A small helical binder has to hold a largely helical patch of its target where hydrophobic side chains lie among charged and polar ones, and any polar group it buries gives up its contact with water. Here the target is DNA-directed RNA polymerase subunit Rpo6 from Nitrososphaerota, and the binder is a 63-residue minibinder. All structures and binding effects below are computed predictions, and none is an experimental measurement.

Target sequence: MEKEKKDLPSTEYKGLTRYEKARIIGGRALQLSLGAFPLVETRPGDTVIDIAKREFEAGVLPVIIRRKRPDGSYVDIPLQELLEKQTA

Starting binder: NSMSVEQMVQIAEYIAEALPDNEAIQRMARALFKVAKTDPEEAREIFDEFLEEFEEVIEEEDQ

Structure prediction before any mutation:
Amino acid sequence: MEKEKKDLPSTEYKGLTRYEKARIIGGRALQLSLGAFPLVETRPGDTVIDIAKREFEAGVLPVIIRRKRPDGSYVDIPLQELLEKQTA
Amino acid sequence: NSMSVEQMVQIAEYIAEALPDNEAIQRMARALFKVAKTDPEEAREIFDEFLEEFEEVIEEEDQ
């Protein structure tokens, strides 16, 4: 069971890449800076990035991650699934 | 218009860090940082262009 056997499914569902996370948090922070209602509690001194990160960590962002397979097809993974798999 | 220059810098810094190989994003972020403290009107103009570029990157990544 040690020859690269099941790491492919694990790798496909591993936590977010740096780019995926940046797209989610950066895009959300932009929405917040333009007046979107925060989905989490805010505190004095929070930046829009802080709020977006907290929303991300709380799993309240309704986001689907699309990852490209080598054959050009896509798999759609709900963000919450990636966060749960990462901790479990 | 309701967005502060501080918010613009914070967002641009985060996105630029995440997209290190995007020349337009990197150039616009640097230009924004240079004027942020002294010329808020110019900073906003640069940030508007930065947003446009970022939206294109998001669309390409999602395609």
């Amino acid at each position: 069971m040690e020859k690269e056997k099941k790491d492919l499914p694990s790798t496909e569902y591993k936590g977010l890449t740096r780019y995926e996370k940046a797209r989610i948090i950066g895009g959300r922070a932009l929405q917040l800076s333009l007046g979107a209602f925060p989905l989490v509690e805010t505190r004095p001194g929070d930046t829009v990035i802080d709020i977006a990160k907290r929303e991300f960590e709380a799993g309240v962002l309704p986001v689907i991650i699309r990852r490209k397979r080598p054959d050009g097809s896509y798999v759609d993974i709900p963000l919450q699934e990636l966060l749960e798999k990462q901790t479990a | 218009n309701s967005m502060s220059v501080e918010q613009m810098v914070q967002i641009a810094e985060y996105i630029a860090e995440a997209l290190p190989d995007n020349e337009a994003i990197q150039r616009m972020a640097r230009a924004l940082f240079k004027v942020a403290k002294t010329d808020p009107e110019e900073a906003r103009e640069i940030f508007d262009e930065f947003l446009e570029e970022f939206e294109e990157v998001i669309e390409e990544e999602d395609q």

Each round makes one or more substitutions in the current lead, the best binder so far, beginning with the starting sequence.

## Round 1: F54Y/E61Q

Q: Is the F54Y/E61Q variant expected to keep, gain or lose binding?

A: It is expected to lose binding and is set aside. In the binder's third helix, Phe54 lies against target Gly26 and Gly27, while Glu61 forms a salt bridge with target Arg23. The variant cannot be placed reliably. An added hydroxyl may fit poorly against the glycines, but the effects of the two substitutions cannot be separated.

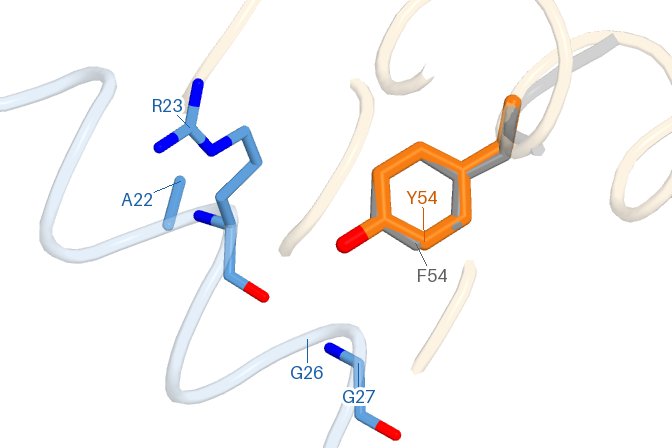
F54Y overlaid on the parent's pose near target Ala22, Arg23, Gly26 and Gly27, with the old side chain gray, the new one orange and target residues blue. Dashes in these pictures mark polar contacts in a single prediction; some don't hold up in repeat predictions, and the text doesn't count them.

## Round 2: M3N/I11S

Q: True or false: M3N/I11S strengthens predicted binding.

A: False; predicted binding gets much weaker. Binder Met3 rests on target Ser33 and Leu34, and Ile11, in the first helix, meets target Ala29 and Val48. With smaller, polar residues at both positions, no dependable pose emerges, plausibly because hydrophobic contact is lost.

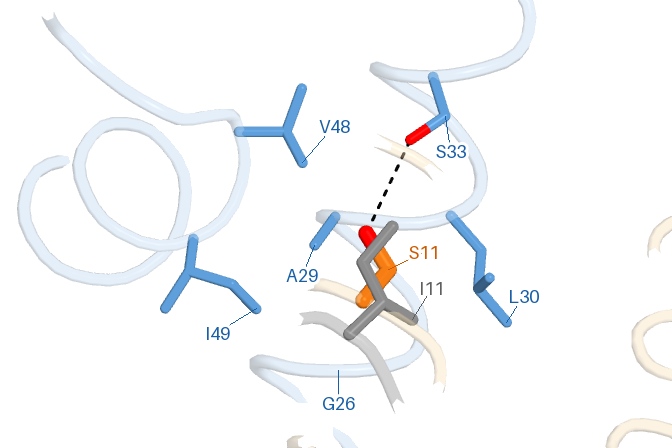
I11S among target Ala29, Leu30, Ser33 and Val48.

## Round 3: Q10R

Q: If the binder carried Q10R, would its modelled binding get stronger?

A: No, it is predicted to weaken instead. In the first helix, Arg10 touches target Thr47 just as Gln10 does, and binder Gln7 gains contact with target Val48. These contacts do not explain the loss.

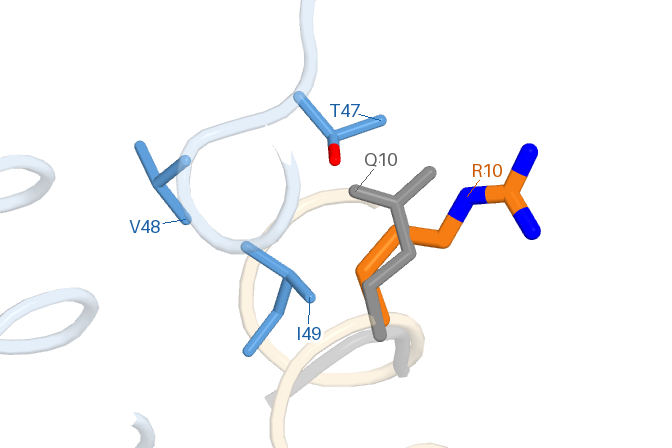
Q10R beside target Thr47, Val48 and Ile49.

## Round 4: M3L/I11L

Q: Should I worry about what M3L/I11L does to predicted binding?

A: Yes, binding is predicted to worsen. Leucine keeps both positions hydrophobic, yet the model finds no convincing replacement for Met3 on target Ser33 and Leu34 or Ile11 on target Ala29 and Val48. Side-chain shape may matter at either position or both.

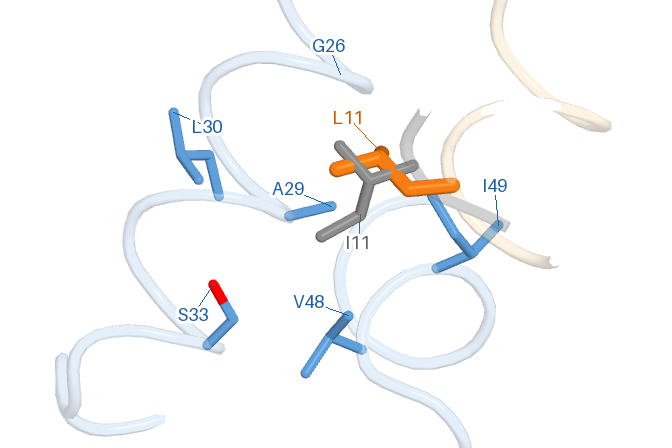
I11L facing target Ala29, Leu30 and Val48.

## Round 5: Y14L

Q: Does Y14L confer improved recognition of the target in the model?

A: No, predicted recognition worsens sharply. Tyr14, in the binder's first helix, spreads across target Ala22, Ile25, Ile49 and Lys53. The leucine variant has no trustworthy pose, suggesting that a shorter, branched side chain cannot stand in for the ring in this arrangement.

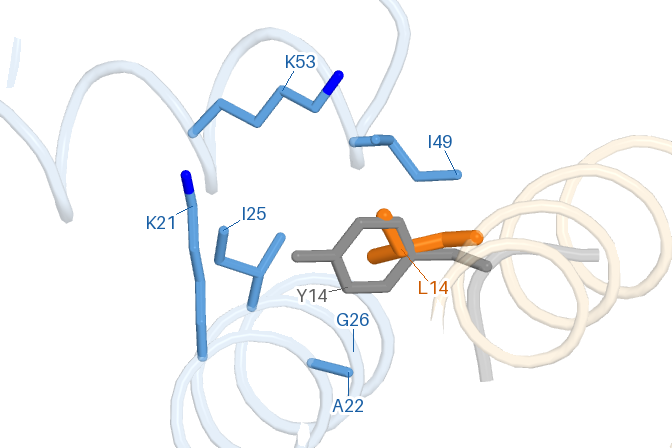
Y14L among target Ala22, Ile25, Ile49 and Lys53.

## Round 6: Y14N

Q: Classify the effect of Y14N on computed affinity: enhancing, neutral or detrimental?

A: Neutral, by the prediction, and the current lead keeps Tyr14. The binder sits differently, with Asn14 against target Leu30 and away from the tyrosine's partners. The tie therefore does not show that asparagine can do the ring's job.

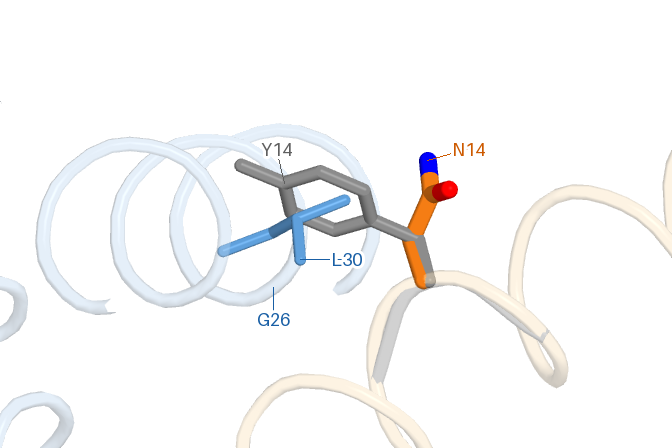
Y14N near target Gly26 and Leu30, with the parent overlaid on the variant's pose.

## Round 7: Q10Y/Y14L

Q: Should we expect Q10Y/Y14L to keep, gain or lose binding?

A: A large loss is predicted. The pair replaces Gln10, next to target Thr47, and removes the ring covering target Ile25 and Ile49, leaving the binder's placement uncertain. Y14L does comparable harm alone, so all we learn about Tyr10 is that it offers no rescue.

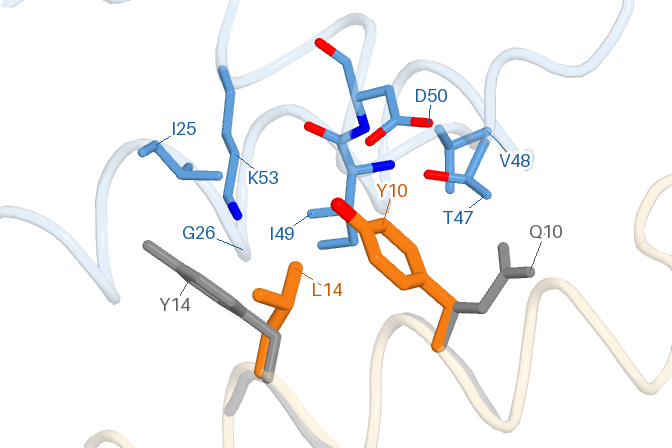
Q10Y/Y14L overlaid on the parent's pose near target Ile25, Thr47, Ile49 and Lys53.

## Round 8: I11H/E17K

Q: True or false: I11H/E17K strengthens modelled binding.

A: False; modelled binding falls steeply. Histidine brings a polar ring to the position facing target Ala29 and Val48. Binder Glu17 only grazes target Arg18, but lysine there could set like charges side by side. Either might hurt, and there is no reliable structure to consult.

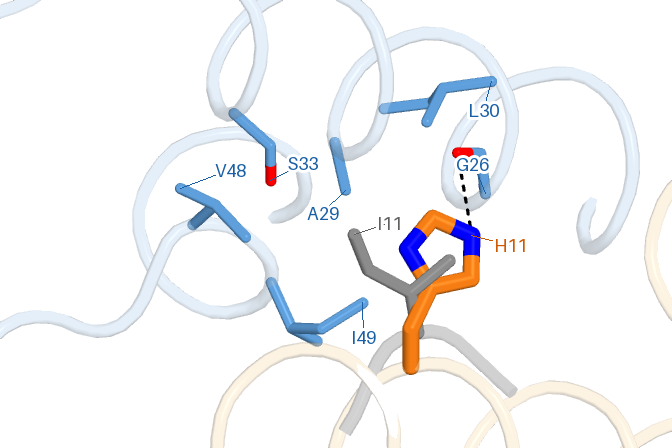
I11H near target Ala29, Leu30 and Val48.

## Round 9: I11Y/L19H

Q: With I11Y/L19H, would predicted binding get stronger?

A: No, it is predicted to weaken greatly. Ile11 normally meets target Ala29 and Val48, and the binder's loop residue Leu19 leans on target Tyr19. Both substitutions add polar groups to nonpolar contacts, a possible cause, though the variant yields no firm pose and neither is tested alone.

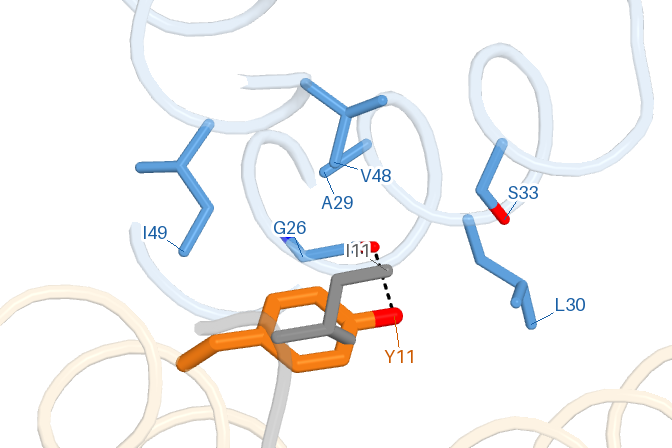
I11Y beside target Gly26, Ala29, Leu30 and Val48.

## Round 10: Y14F

Q: Is Y14F any cause for concern about predicted binding?

A: No, it seems to leave predicted binding alone. Phe14 retains target Ala22, Ile25, Ile49 and Lys53 as partners and also reaches Gly26. The ring appears to do the work in this pose, with little help from the hydroxyl. The starting binder remains the current lead.

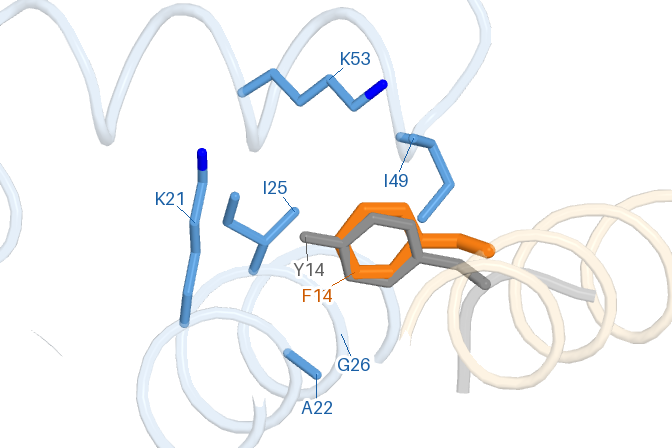
Y14F among target Ala22, Ile25, Gly26, Ile49 and Lys53.

## Round 11: I11S

Q: Does I11S alone improve computed recognition of the target?

A: No, computed recognition becomes far worse. Serine is probably too small and polar to replace isoleucine against target Ala29 and Val48, and the model cannot settle on a complex. This substitution could account for the loss in round 2, although that does not clear M3N.

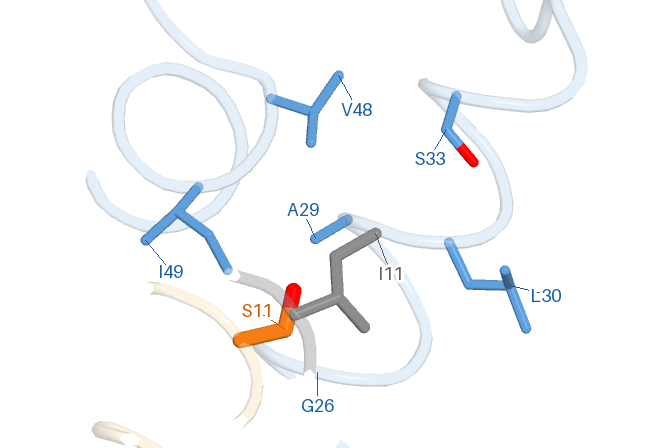
I11S facing target Ala29, Val48 and Ile49.

## Round 12: E61K

Q: Is E61K enhancing, neutral or detrimental to predicted affinity?

A: Enhancing, in the prediction, and the variant becomes the current lead. Position 61, late in the third helix, gives up its salt bridge to target Arg23, and Lys61 lies against target Tyr19 instead. Lysine's long hydrocarbon stem and positive tip can both suit an aromatic ring, which may explain why the exchange pays.

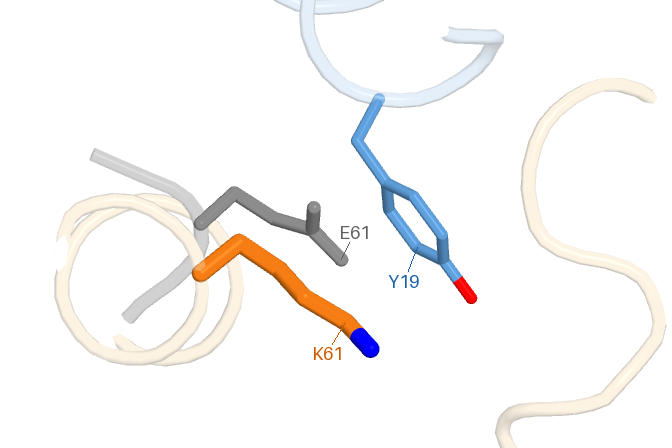
E61K beside target Tyr19, with the parent overlaid on the variant's pose.

## Round 13: F47Y/F54Y

Q: Is F47Y/F54Y expected to keep, gain or lose binding?

A: It is expected to lose a great deal. In the current lead's third helix, Phe47 only brushes target Leu30, and Phe54 lightly touches target Ala22 and Arg23. Such faint contacts hardly explain why the variant lacks a credible pose. The hydroxyls might disturb the binder's own packing.

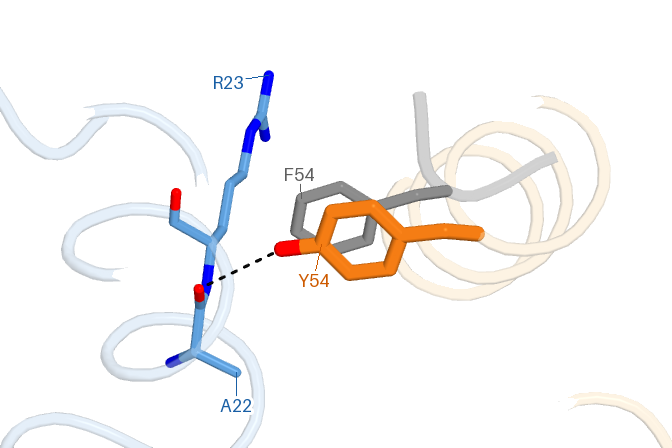
F54Y near target Ala22 and Arg23.

## Round 14: S2E/I11W

Q: True or false: S2E/I11W strengthens predicted binding.

A: True, predicted binding improves, and both substitutions join E61K in the current lead. Where Ile11 touches target Ala29, Leu30 and Val48, Trp11 covers Gly26 and Leu30 and hydrogen-bonds to the Gly26 backbone. Glycine's lack of a side chain probably makes room for the indole.

Binder Glu2 only skims target Ser33 and Leu34, much as Ser2 skims Ser33. Binder Leu19 takes over from Tyr14 on target Ala22, and Met3 lets go of target Leu34. The gain belongs to the pair, since neither substitution is isolated here.

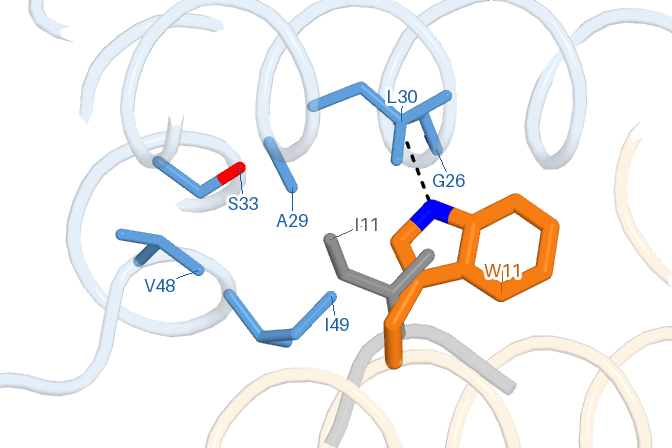
I11W among target Gly26, Ala29, Leu30 and Val48.

## Round 15: W11G

Q: If the binder carried W11G, would its computed binding get stronger?

A: No, computed binding would be far weaker. Glycine removes the ring lying on target Gly26 and Leu30, along with its hydrogen bond, and no well-defined complex remains. It may also destabilize the binder's first helix.

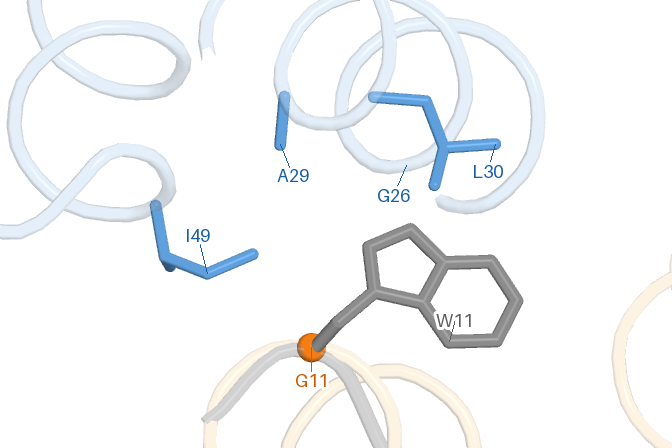
W11G overlaid on the parent's pose near target Gly26, Ala29, Leu30 and Ile49.

## Round 16: Q7M

Q: Need I worry about the predicted effect of Q7M?

A: Yes, binding is predicted to worsen severely. Gln7, in the first helix, makes only glancing contact with target Ser33 and Val48, and the methionine variant cannot be positioned with confidence. The contacts leave so large a loss unexplained.

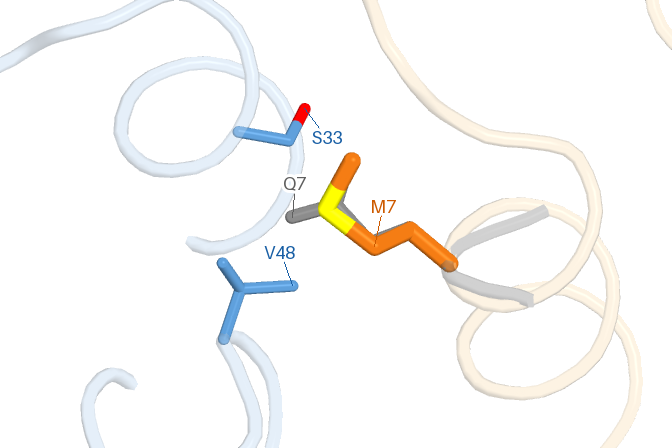
Q7M overlaid on the parent's pose beside target Ser33 and Val48.

## Round 17: N22E

Q: Does N22E confer improved recognition in the model?

A: Yes, predicted recognition improves, and N22E is carried forward. Asn22, in a binder loop, has no consistent partner on the target, whereas Glu22 rests against target Tyr19 and hydrogen-bonds to it. Glutamate's extra reach and its ability to accept hydrogen bonds probably make this possible.

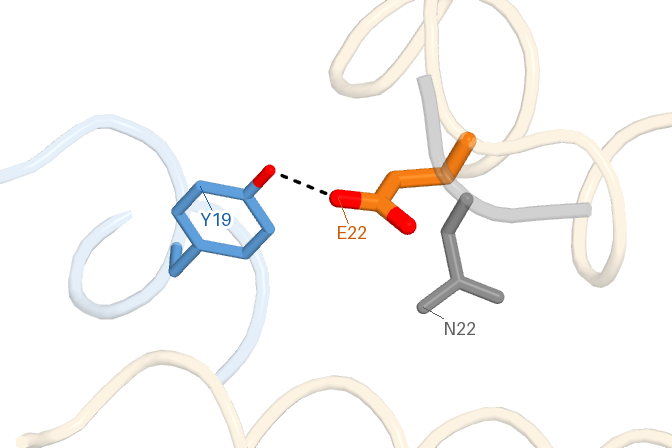
N22E beside target Tyr19.

## Round 18: W11I

Q: How does W11I affect computed affinity: is it enhancing, neutral or detrimental?

A: It is computed to be neutral, so Trp11 stays. Ile11 gives up the hydrogen bond to target Gly26 but keeps Leu30 and recovers Ala29 and Val48. Binder Met3 regains target Leu34, while Leu19 loses target Ala22. The two arrangements seem equivalent here, a warning against crediting tryptophan alone for round 14.

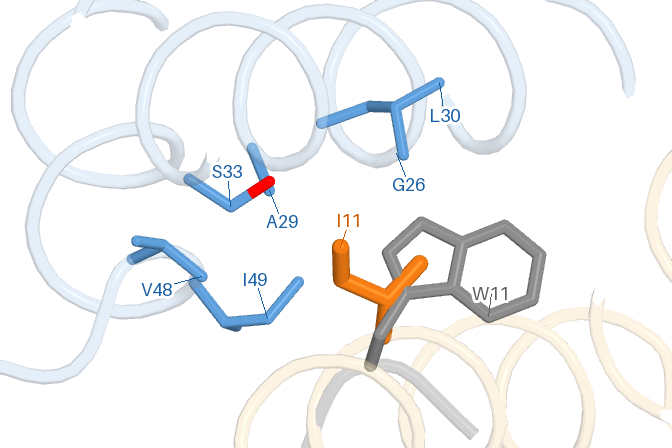
W11I among target Gly26, Ala29, Leu30 and Val48.

## Round 19: E2Q

Q: Would you expect E2Q to keep, gain or lose binding?

A: It is expected to keep it, and the current lead retains Glu2. Either side chain, near the binder's N-terminus, scarcely reaches target Ser33 and Leu34, so the negative charge appears unimportant.

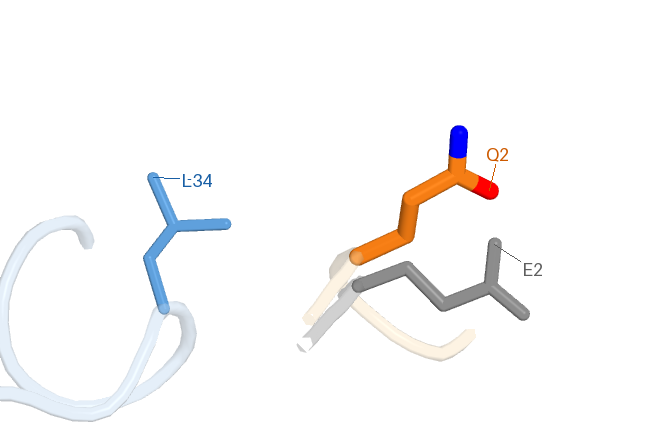
E2Q near target Leu34.

## What the predictions favor

The best design carries S2E/I11W/N22E/E61K. It is predicted to bind far better than the start, with a confidently modelled interface.

Final binder: NEMSVEQMVQWAEYIAEALPDEEAIQRMARALFKVAKTDPEEAREIFDEFLEEFEEVIEEKDQ

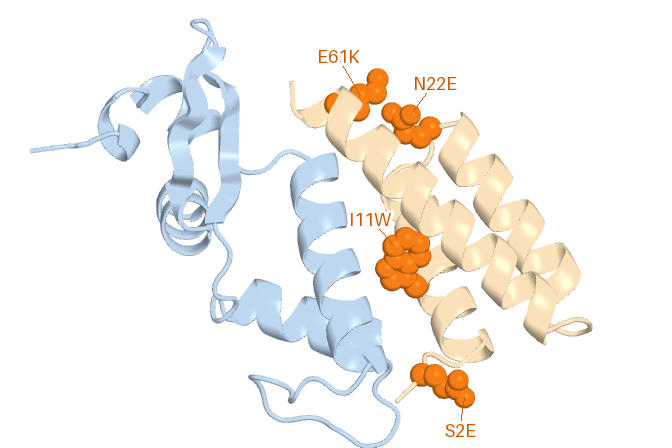
The whole final complex, with the target pale blue, the binder pale orange and the side chains that differ from the start as orange spheres.

The predictions favor a hydrophobic center supplied by the binder's first helix. Position 11 does best with isoleucine or tryptophan against target Leu30 and its neighbors. Position 14, in this pose, calls for tyrosine or phenylalanine over target Ile25, Ile49 and Lys53. Binder Met3, Phe47 and Leu51 also gather around target Leu30, while Phe54 covers target Ala22 and Arg23.

They also favor surrounding target Tyr19. Lysine at binder position 61 and glutamate at 22 each improve predicted binding as single substitutions, and both meet that ring, alongside binder Leu19, Val57 and Ile58. Binder Asp21 and Glu55 form salt bridges with target Arg18 and Arg23 respectively, though neither is tested by substitution.

The predictions argue against serine or glycine at binder position 11, leucine at 14, arginine at 10 and methionine at 7. Leucine, histidine or tyrosine at 11 and tyrosine at 47 or 54 also look best avoided, with less certainty, because they appear only in paired substitutions.